Interviewer: The target is a secretion system C-terminal sorting domain-containing protein from Empedobacter, with this sequence: MKKFYSLVAVATLSAFSVAQAQEVILNQTFDAYTGAGGNDGQWGGALSQPAISDGVDEATGFEYIKAYQASGAVKIGTGSAQGSAITPKLAGLNGNATLTFRAGAWSTNNEKTTLLLEISGGGTLSVSEVELTKGAFKEFSVNIIGGTSETRITFKGFQPASSRFFLDDVKVTTGNLGTIDYTDAAKAISNTLWTNTASFNVKDKTAVEVYNMNGQLVKSFEVKGNQSVDVSSLVKGAYVVKTTVNGKTSTQKVVKK

The starting minibinder is: QESKFTEEEAKKIVKRVVSIVAKKEGAENVKKYLSGPDADPNEPVDADDLADFLKKNKEAFGGTVFVLEDIKRILKIFNEYLEEEAKKKQ

Predicted complex (target, then binder):
């Protein structure tokens, strides 16, 4: 009996300690696209970029407005027209996932380099925009919180004129929440180890949403200035804290003890 | 690979583009029409916007199909025209 109880306890602990398997539910490399730009080092000018018809592209399942084939990548927008790319439905998504992608901005002097991110069909994104580099790809990691099999992600130029970008390697992987999500510099959360209070130091009124690792919203409030909030009611564990100020979002991982 | 158009033929195409836009929007708005209202006036017209314009107005160009080298030649001349027009205003 003693040996049997010890084995059962070890097996039970092992079952509870199984890390979530990472499953790739979207991995679009755009290898079907044979135009110029992006991966071939060309970031501006007159390029051989066959137009992709607006609507759903059968080669990738992505839905486009003002998109062009680039070099194993897609170019979105023109000098005069805002473009967008929408993923197919993320069939197989049920909860949290990490969105990763490569993107870079067209390299004219006044090109707007802010890339807008939108989500539909369920879930929320950890940020609503990222900042691109002109003339170079940068890799991004964004959390999808509480996604569904109907979820779609939209990549959109910032404005109608001069917000062209290249997009590549769009991948959605379940079971891992990334830690890097951009808006600008300052962290709203003063402490990332919570016991009874969460401390905030923010300039403007900031919306705060606390999500558990299953993607469920468990606490929501607003803060301004140097403010502490009682979090003693939260169960011990890891959380993703989303802060929104002036329409811009950011996330930080915290641990509740 | 070269354009199928000579420089003189490309100049005629540019004059046609300008004429079409001038009828719709006035000659002073040719660049703004192709580049959009928020475009930097110092940035050249985008090749994809010119190509889209030529395709939309294909009948005015005798049904011509313009390939990339054609677009490059026409665009160069068109942006030179626009730079010269901007200098006349200042």
């Amino acid at each position: 009996m003693k040996k049997f109880y010890s084995l059962v306890a070890v097996a039970t602990l092992s079952a509870f300690s199984v890390a979530q398997a990472q499953e790739v539910i979207l991995n679009q490399t755009f290898d079907a696209y044979t135009g110029a730009g992006g991966n071939d080092g060309q970031w501006g000018g007159a390029l051989s970029q066959p137009a992709i018809s607006d609507g759903v592209d059968e080669a990738t399942g992505f839905e486009y407005i003002k998109a062009y084939q680039a070099s194993g990548a897609v170019k979105i927008g023109t000098g005069s027209a805002q473009g967008s790319a929408i993923t197919p439905k993320l069939a197989g998504l049920n909860g949290n996932a990490t969105l990763t992608f490569r993107a870079g901005a067209w390299s004219t002097n006044n090109e707007k380099t802010t890339l807008l991110l939108e989500i539909s069909g369920g879930g929320t994104l950890s940020v609503s925009e990222v900042e691109l580099t002109k003339g170079a790809f940068k890799e991004f990691s964004v959390n999808i919180i509480g996604g569904t099999s109907e979820t779609r992600i939209t990549f959109k130029g910032f404005q109608p004129a001069s917000s062209r970008f290249f997009l590549d390697d769009v991948k959605v992987t379940t079971g891992n929440l990334g830690t890097i999500d951009y808006t600008d510099a300052a962290k709203a959360i003063s402490n990332t180890l919570w016991t009874n209070t969460a401390s905030f130091n923010v300039k403007d009124k900031t919306a705060v949403e606390v999500y558990n690792m299953n993607g469920q919203l468990v606490k929501s409030f607003e803060v301004k200035g140097n403010q502490s909030v009682d979090v003693s009611s939260l169960v011990k564990g890891a959380y993703v804290v989303k802060t929104t100020v002036n329409g811009k979002t950011s996330t930080q991982k915290v641990v509740k003890k | 690979q070269e354009s199928k158009f000579t420089e003189e033929e490309a100049k005629k195409i540019v004059k046609r583009v300008v004429s079409i836009v001038a009828k719709k929007e006035g000659a002073e708005n040719v660049k703004k029409y192709l580049s959009g209202p928020d475009a930097d006036p110092n940035e050249p017209v985008d090749a994809d916007d010119l190509a889209d314009f030529l395709k939309k107005n294909k009948e005015a160009f005798g049904g011509t199909v313009f390939v990339l080298e054609d677009i490059k030649r026409i665009l160069k001349i068109f942006n030179e025209y626009l730079e010269e027009e901007a200098k006349k205003k200042q």

Designer: Every structure and every change in binding discussed here is a prediction rather than a measurement.

Interviewer: For the first trial, describe the change in predicted affinity with phenylalanine in place of the binder's Leu34.

Designer: Predicted affinity rises. Leu34, in helix 2, only grazes the target's Ser80, whereas phenylalanine makes a backbone hydrogen bond to it. The binder's Asp52 also comes to rest against the target's Tyr68. The ring itself cannot make that bond, so it may help by adjusting how the binder sits. This variant becomes the baseline.

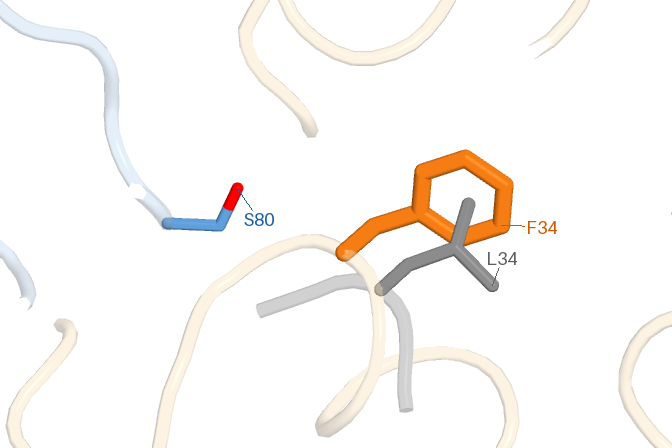
Phenylalanine (orange) in place of the binder's Leu34 (gray), with the target's Ser80 in blue. In every panel, a dashed line is a polar contact in that particular model; only those that persist from model to model count as bonds in the text.

Interviewer: Does threonine in place of the binder's Asp52 do anything to binding?

Designer: Yes, it weakens predicted binding. Asp52, in helix 3, forms a salt bridge with the target's Lys66 and both hydrogen-bonds to and leans on its Tyr68. Threonine has no charge to offer the lysine and hardly reaches the tyrosine. The binder also shifts, making some new contacts but losing the salt bridge from its Asp46 to the target's Lys75. Asp52 stays.

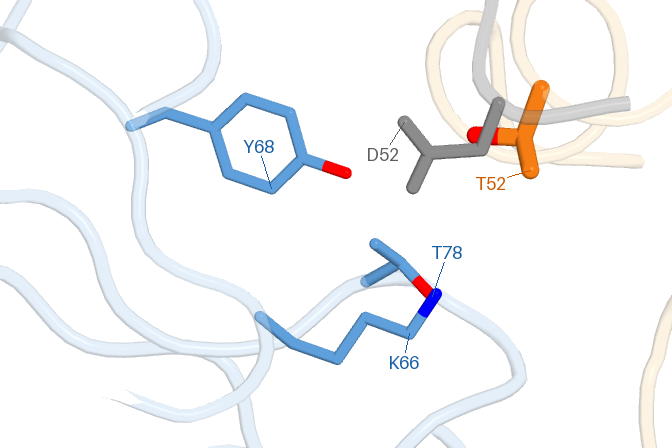
Threonine in place of the binder's Asp52, with the target's Lys66, Tyr68 and Thr78.

Interviewer: Is glutamine in place of the binder's Glu43 harmful or helpful to the complex?

Designer: Harmful, by the prediction. This loop glutamate lies against the target's Thr108, while glutamine only brushes Thr108, Asn110, Ser162 and Arg164 on that surface. The two side chains are similar in size, which suggests that negative charge matters near the arginine. The baseline keeps Glu43.

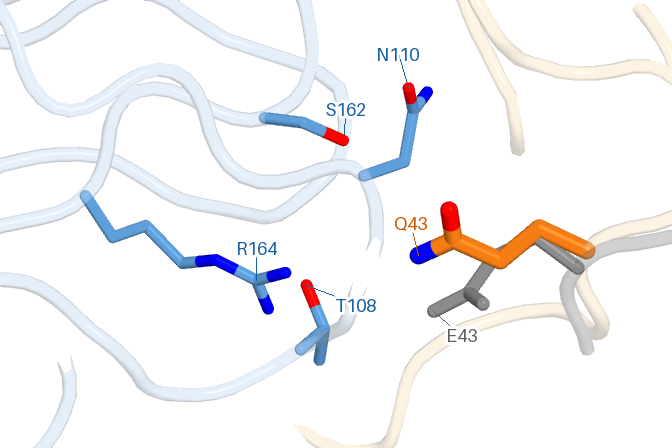
Glutamine in place of the binder's Glu43, with the old binder overlaid on the new pose and the target's Thr108, Asn110, Ser162 and Arg164.

Interviewer: Should I expect tyrosine in place of the binder's Pro37 to boost binding?

Designer: No, expect a decline. Neither residue keeps a steady contact with the target from this loop position, though the binder's Asp46 loses its packing against the target's Thr78. Proline restricts the backbone and may help shape the loop, but the contacts don't settle the cause. Pro37 remains.

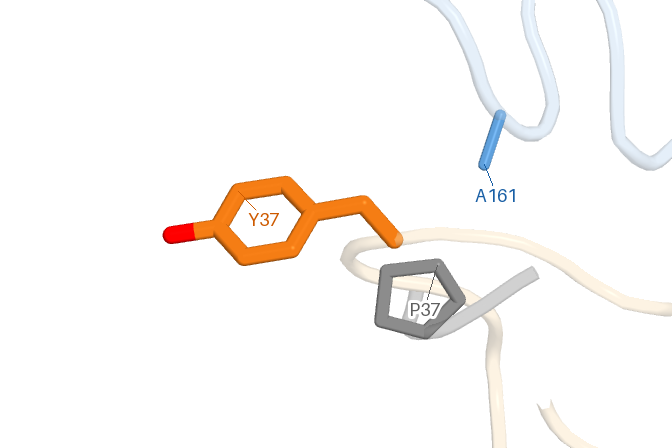
Tyrosine in place of the binder's Pro37, with the target's Ala161.

Interviewer: How does predicted affinity change with glycine in place of the binder's Ala47?

Designer: Predicted affinity rises sharply. Alanine, in helix 3, sits against the target's Ser48. Glycine instead makes a backbone-to-backbone hydrogen bond with the target's Leu47, probably because removing the methyl group lets the main chains approach each other.

The preceding binder loop changes its contacts too. Its Asp38 backbone bonds to the target's Asn110, its Asp40 bonds to the target's Asn109, and its Pro44 meets the target's Gly45. Some contacts go, including those from the binder's Asp46 to the target's Thr78 and Gly79. Gly47 joins Phe34 in the baseline.

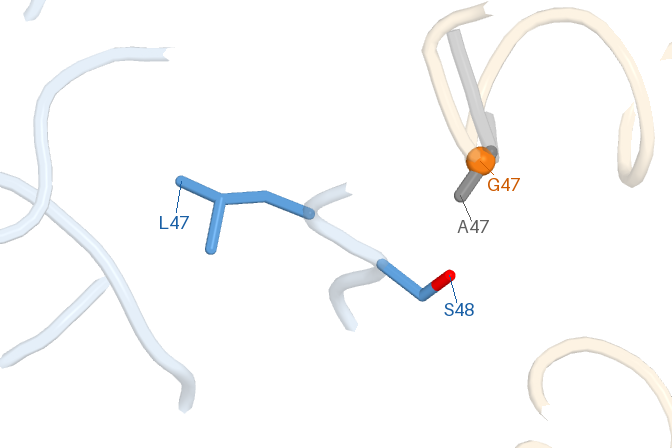
Glycine in place of the binder's Ala47, with the target's Leu47 and Ser48.

Interviewer: Does glutamine in place of the binder's Ser35 affect binding at all?

Designer: Not really, it is predicted to be about neutral. Serine, in helix 2, skims the target's Gly79, Ser80 and Ser162, and glutamine adds only a faint touch on the target's Ala161. The backbone hydrogen bond from the binder's Phe34 disappears, but so does the close approach of like charges between its Glu43 and the target's Glu111. Those changes may offset each other, or both may be minor. The mutation is not kept.

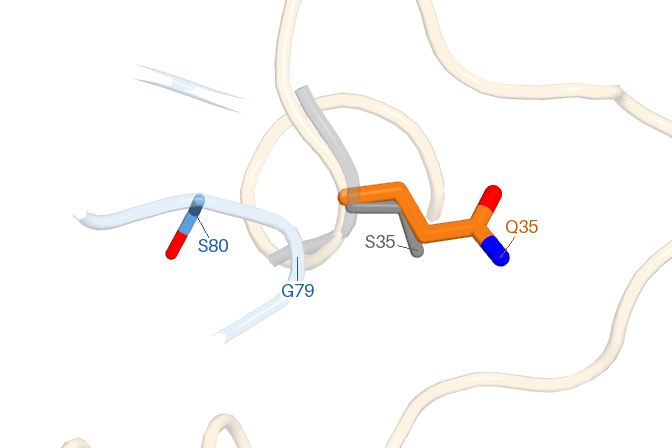
Glutamine in place of the binder's Ser35, with the target's Gly79 and Ser80.

Interviewer: Does tyrosine in place of the binder's Glu43 help or harm the complex?

Designer: It harms the modelled complex. In this baseline, the glutamate hydrogen-bonds to the target's Trp106, rests on its Thr108 and forms a salt bridge with its Arg164. Tyrosine gives these up and lies against the target's Gly45 and Ala46. That packing, a few gains elsewhere and escape from the target's negative Glu111 apparently cannot repay the loss. The baseline is unchanged.

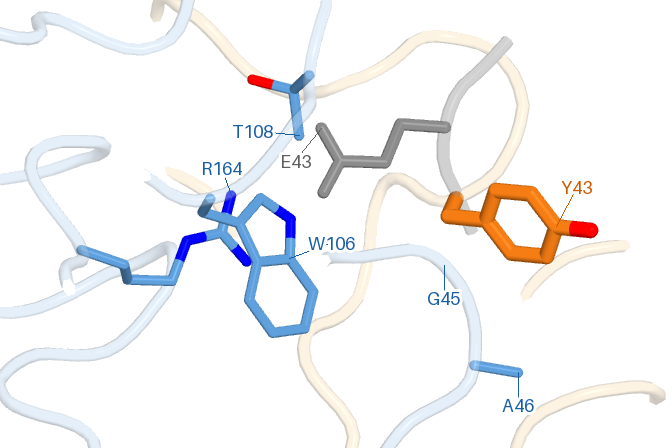
Tyrosine in place of the binder's Glu43, with the target's Gly45, Ala46, Trp106, Thr108 and Arg164.

Interviewer: Should I expect a boost from tyrosine in place of the binder's Asp48?

Designer: No, expect a steep decline. From helix 3, Asp48 pairs with the target's Lys75, hydrogen-bonds to the backbone of its Gln49 and nestles against its Tyr68. Tyrosine still touches Tyr68 and reaches the target's Thr78, but makes neither polar interaction. The site seems to need a compact carboxylate more than extra contact surface, so Asp48 stays.

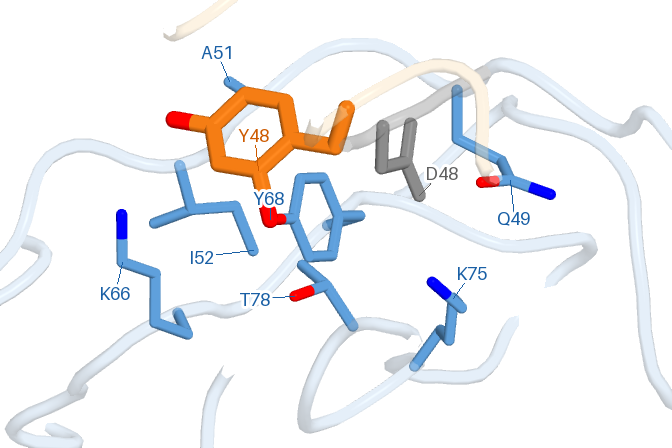
Tyrosine in place of the binder's Asp48, with target residues including Gln49, Tyr68, Lys75 and Thr78.

Interviewer: Describe what leucine in place of the binder's Asp49 does to predicted affinity.

Designer: Predicted affinity falls a long way. Asp49, also in helix 3, grips a target loop through hydrogen bonds to Thr78 and Ser80 and to the backbone of Gly79 and Ser80. With leucine, the binder cannot be placed reliably, so its contacts are unknown. Leucine branches much as aspartate does, but its side chain cannot accept hydrogen bonds, which is the likely problem. Asp49 is retained.

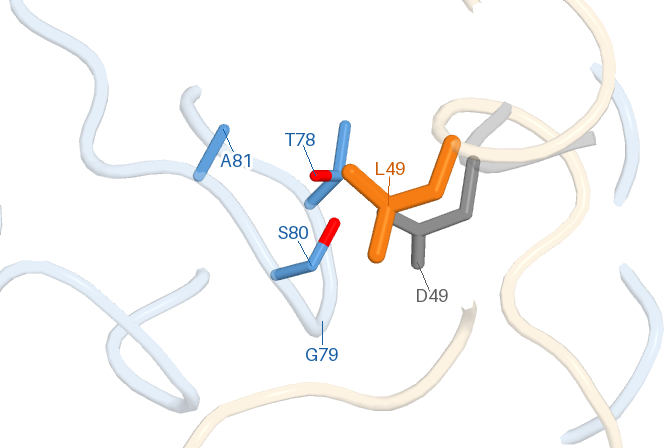
Leucine in place of the binder's Asp49, overlaid on the baseline pose, with the target's Thr78, Gly79, Ser80 and Ala81.

Interviewer: Does leucine in place of the binder's Gly47 make any difference to binding?

Designer: Yes, it greatly weakens computed binding. The new side chain presses on the target's Ala46, and the backbone bond to the target's Leu47 is lost. The binder's Asp40 also lets go of the target's Asn109, and its Pro44 leaves the target's Gly45. Since glycine beats both alanine and leucine, I infer that a side chain here obstructs a close fit. Gly47 remains.

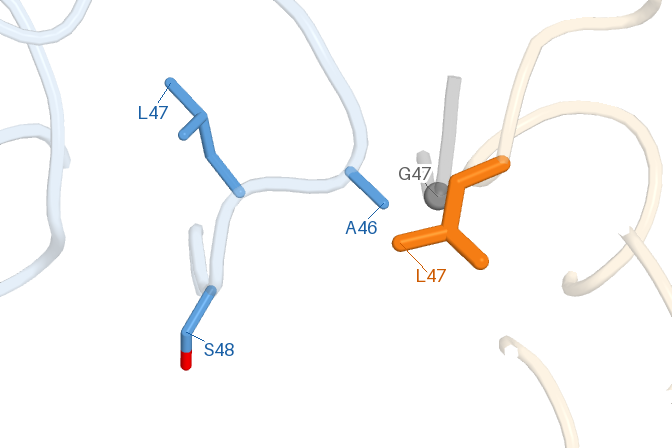
Leucine in place of the binder's Gly47, with the target's Ala46, Leu47 and Ser48.

Interviewer: Is methionine in place of the binder's Asp46 harmful or helpful?

Designer: Very harmful, according to the prediction. Asp46, in the loop just before helix 3, forms salt bridges with the target's Lys75 and Arg164 and lies against its Trp106. The methionine variant has no dependable predicted arrangement on the target. A neutral side chain presumably leaves those positive groups without an important partner. The baseline keeps Asp46.

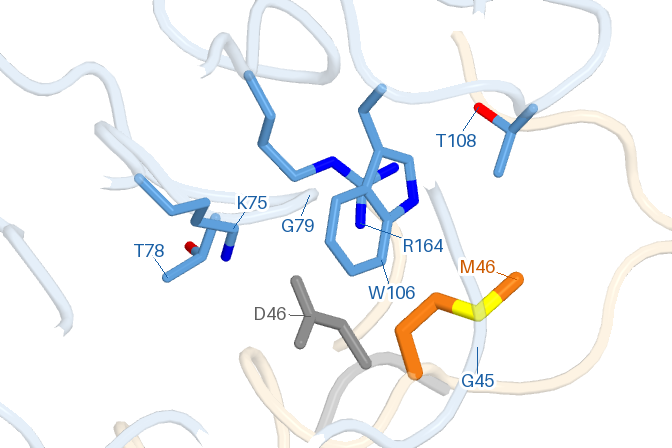
Methionine in place of the binder's Asp46, with target residues including Lys75, Trp106 and Arg164.

Interviewer: Should I expect threonine in place of the binder's Ser35 to boost binding?

Designer: Yes, a boost is predicted. Like serine, threonine only skims the target's Gly79, Ser80 and Ser162, so the contacts don't explain the gain. The backbone bond from the binder's Phe34 to the target's Ser80 is actually lost, which suggests it is dispensable. Thr35 enters the baseline.

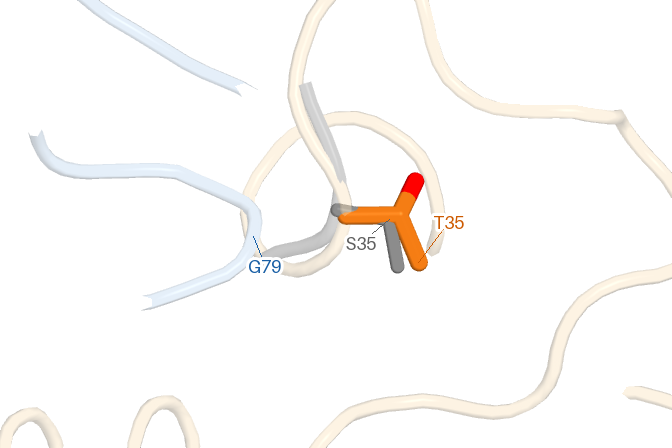
Threonine in place of the binder's Ser35, with the target's Gly79.

Interviewer: What happens to predicted affinity with arginine in place of the binder's Glu43?

Designer: Predicted affinity falls steeply. The glutamate rests on the target's Thr108 and pairs with its Arg164, while sitting close to its negative Glu111. Arginine could in principle suit Glu111, yet this trial yields no trustworthy placement of the binder. Reversing the charge probably turns attraction to Arg164 into repulsion. With glutamine and tyrosine also faring worse, negative charge appears to be what counts, and Glu43 stays.

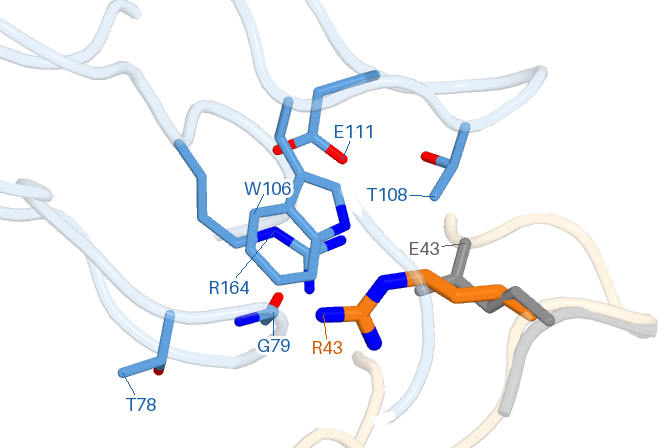
Arginine in place of the binder's Glu43, overlaid on the baseline pose, with target residues including Thr108, Glu111 and Arg164.

Interviewer: Does alanine in place of the binder's Lys56 do anything to binding?

Designer: Not really, predicted binding holds about steady. Neither residue makes a lasting contact with the target from this part of helix 3, so shortening the side chain seems to remove little of use. The baseline keeps Lys56.

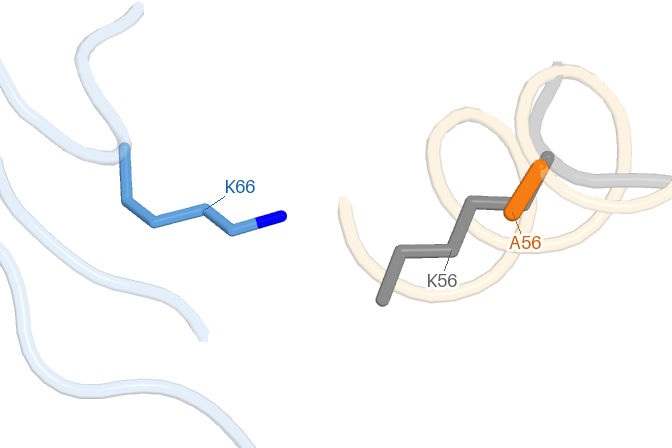
Alanine in place of the binder's Lys56, with the target's Lys66.

Interviewer: Which design comes out best overall?

Designer: The one with phenylalanine in place of Leu34, threonine in place of Ser35 and glycine in place of Ala47. It is predicted to bind far better than the start, and its interface is modelled with confidence. Its sequence is: QESKFTEEEAKKIVKRVVSIVAKKEGAENVKKYFTGPDADPNEPVDGDDLADFLKKNKEAFGGTVFVLEDIKRILKIFNEYLEEEAKKKQ

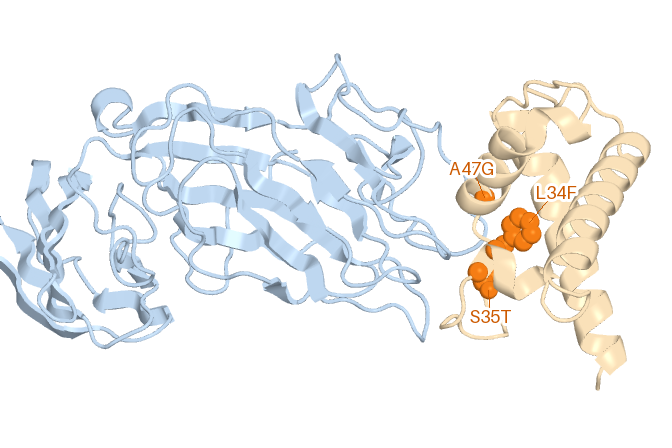
The whole final complex, with the target pale blue, the binder pale orange and the changes at binder positions 34, 35 and 47 as orange spheres.

Interviewer: What does this target want from a binder?

Designer: The predictions favor an acidic stretch running from the binder's loop into helix 3. Glu43 pairs with the target's Arg164, Asp46 with the target's Lys75 and Arg164, Asp48 with that same lysine, and Asp52 with the target's Lys66. The binder's Asp49 supplies a short hydrogen-bond acceptor for the target loop from Thr78 to Ser80. Amid these acids, glycine is preferred at binder position 47, where backbone meets backbone.

Around that core, the binder's Asp38 and Asp40 reach the target's Asn110 and Asn109, while its Pro44, Leu68 and Leu75 lay nonpolar side chains along the target loop from Gly45 to Pro50, though no trial varies them. The predictions also favor Phe34, Thr35 and Pro37 in the binder, for less clear reasons. They argue against adding a side chain at position 47, reversing the charge at position 43, or trading the core carboxylates for neutral groups, even large ones that offer new packing.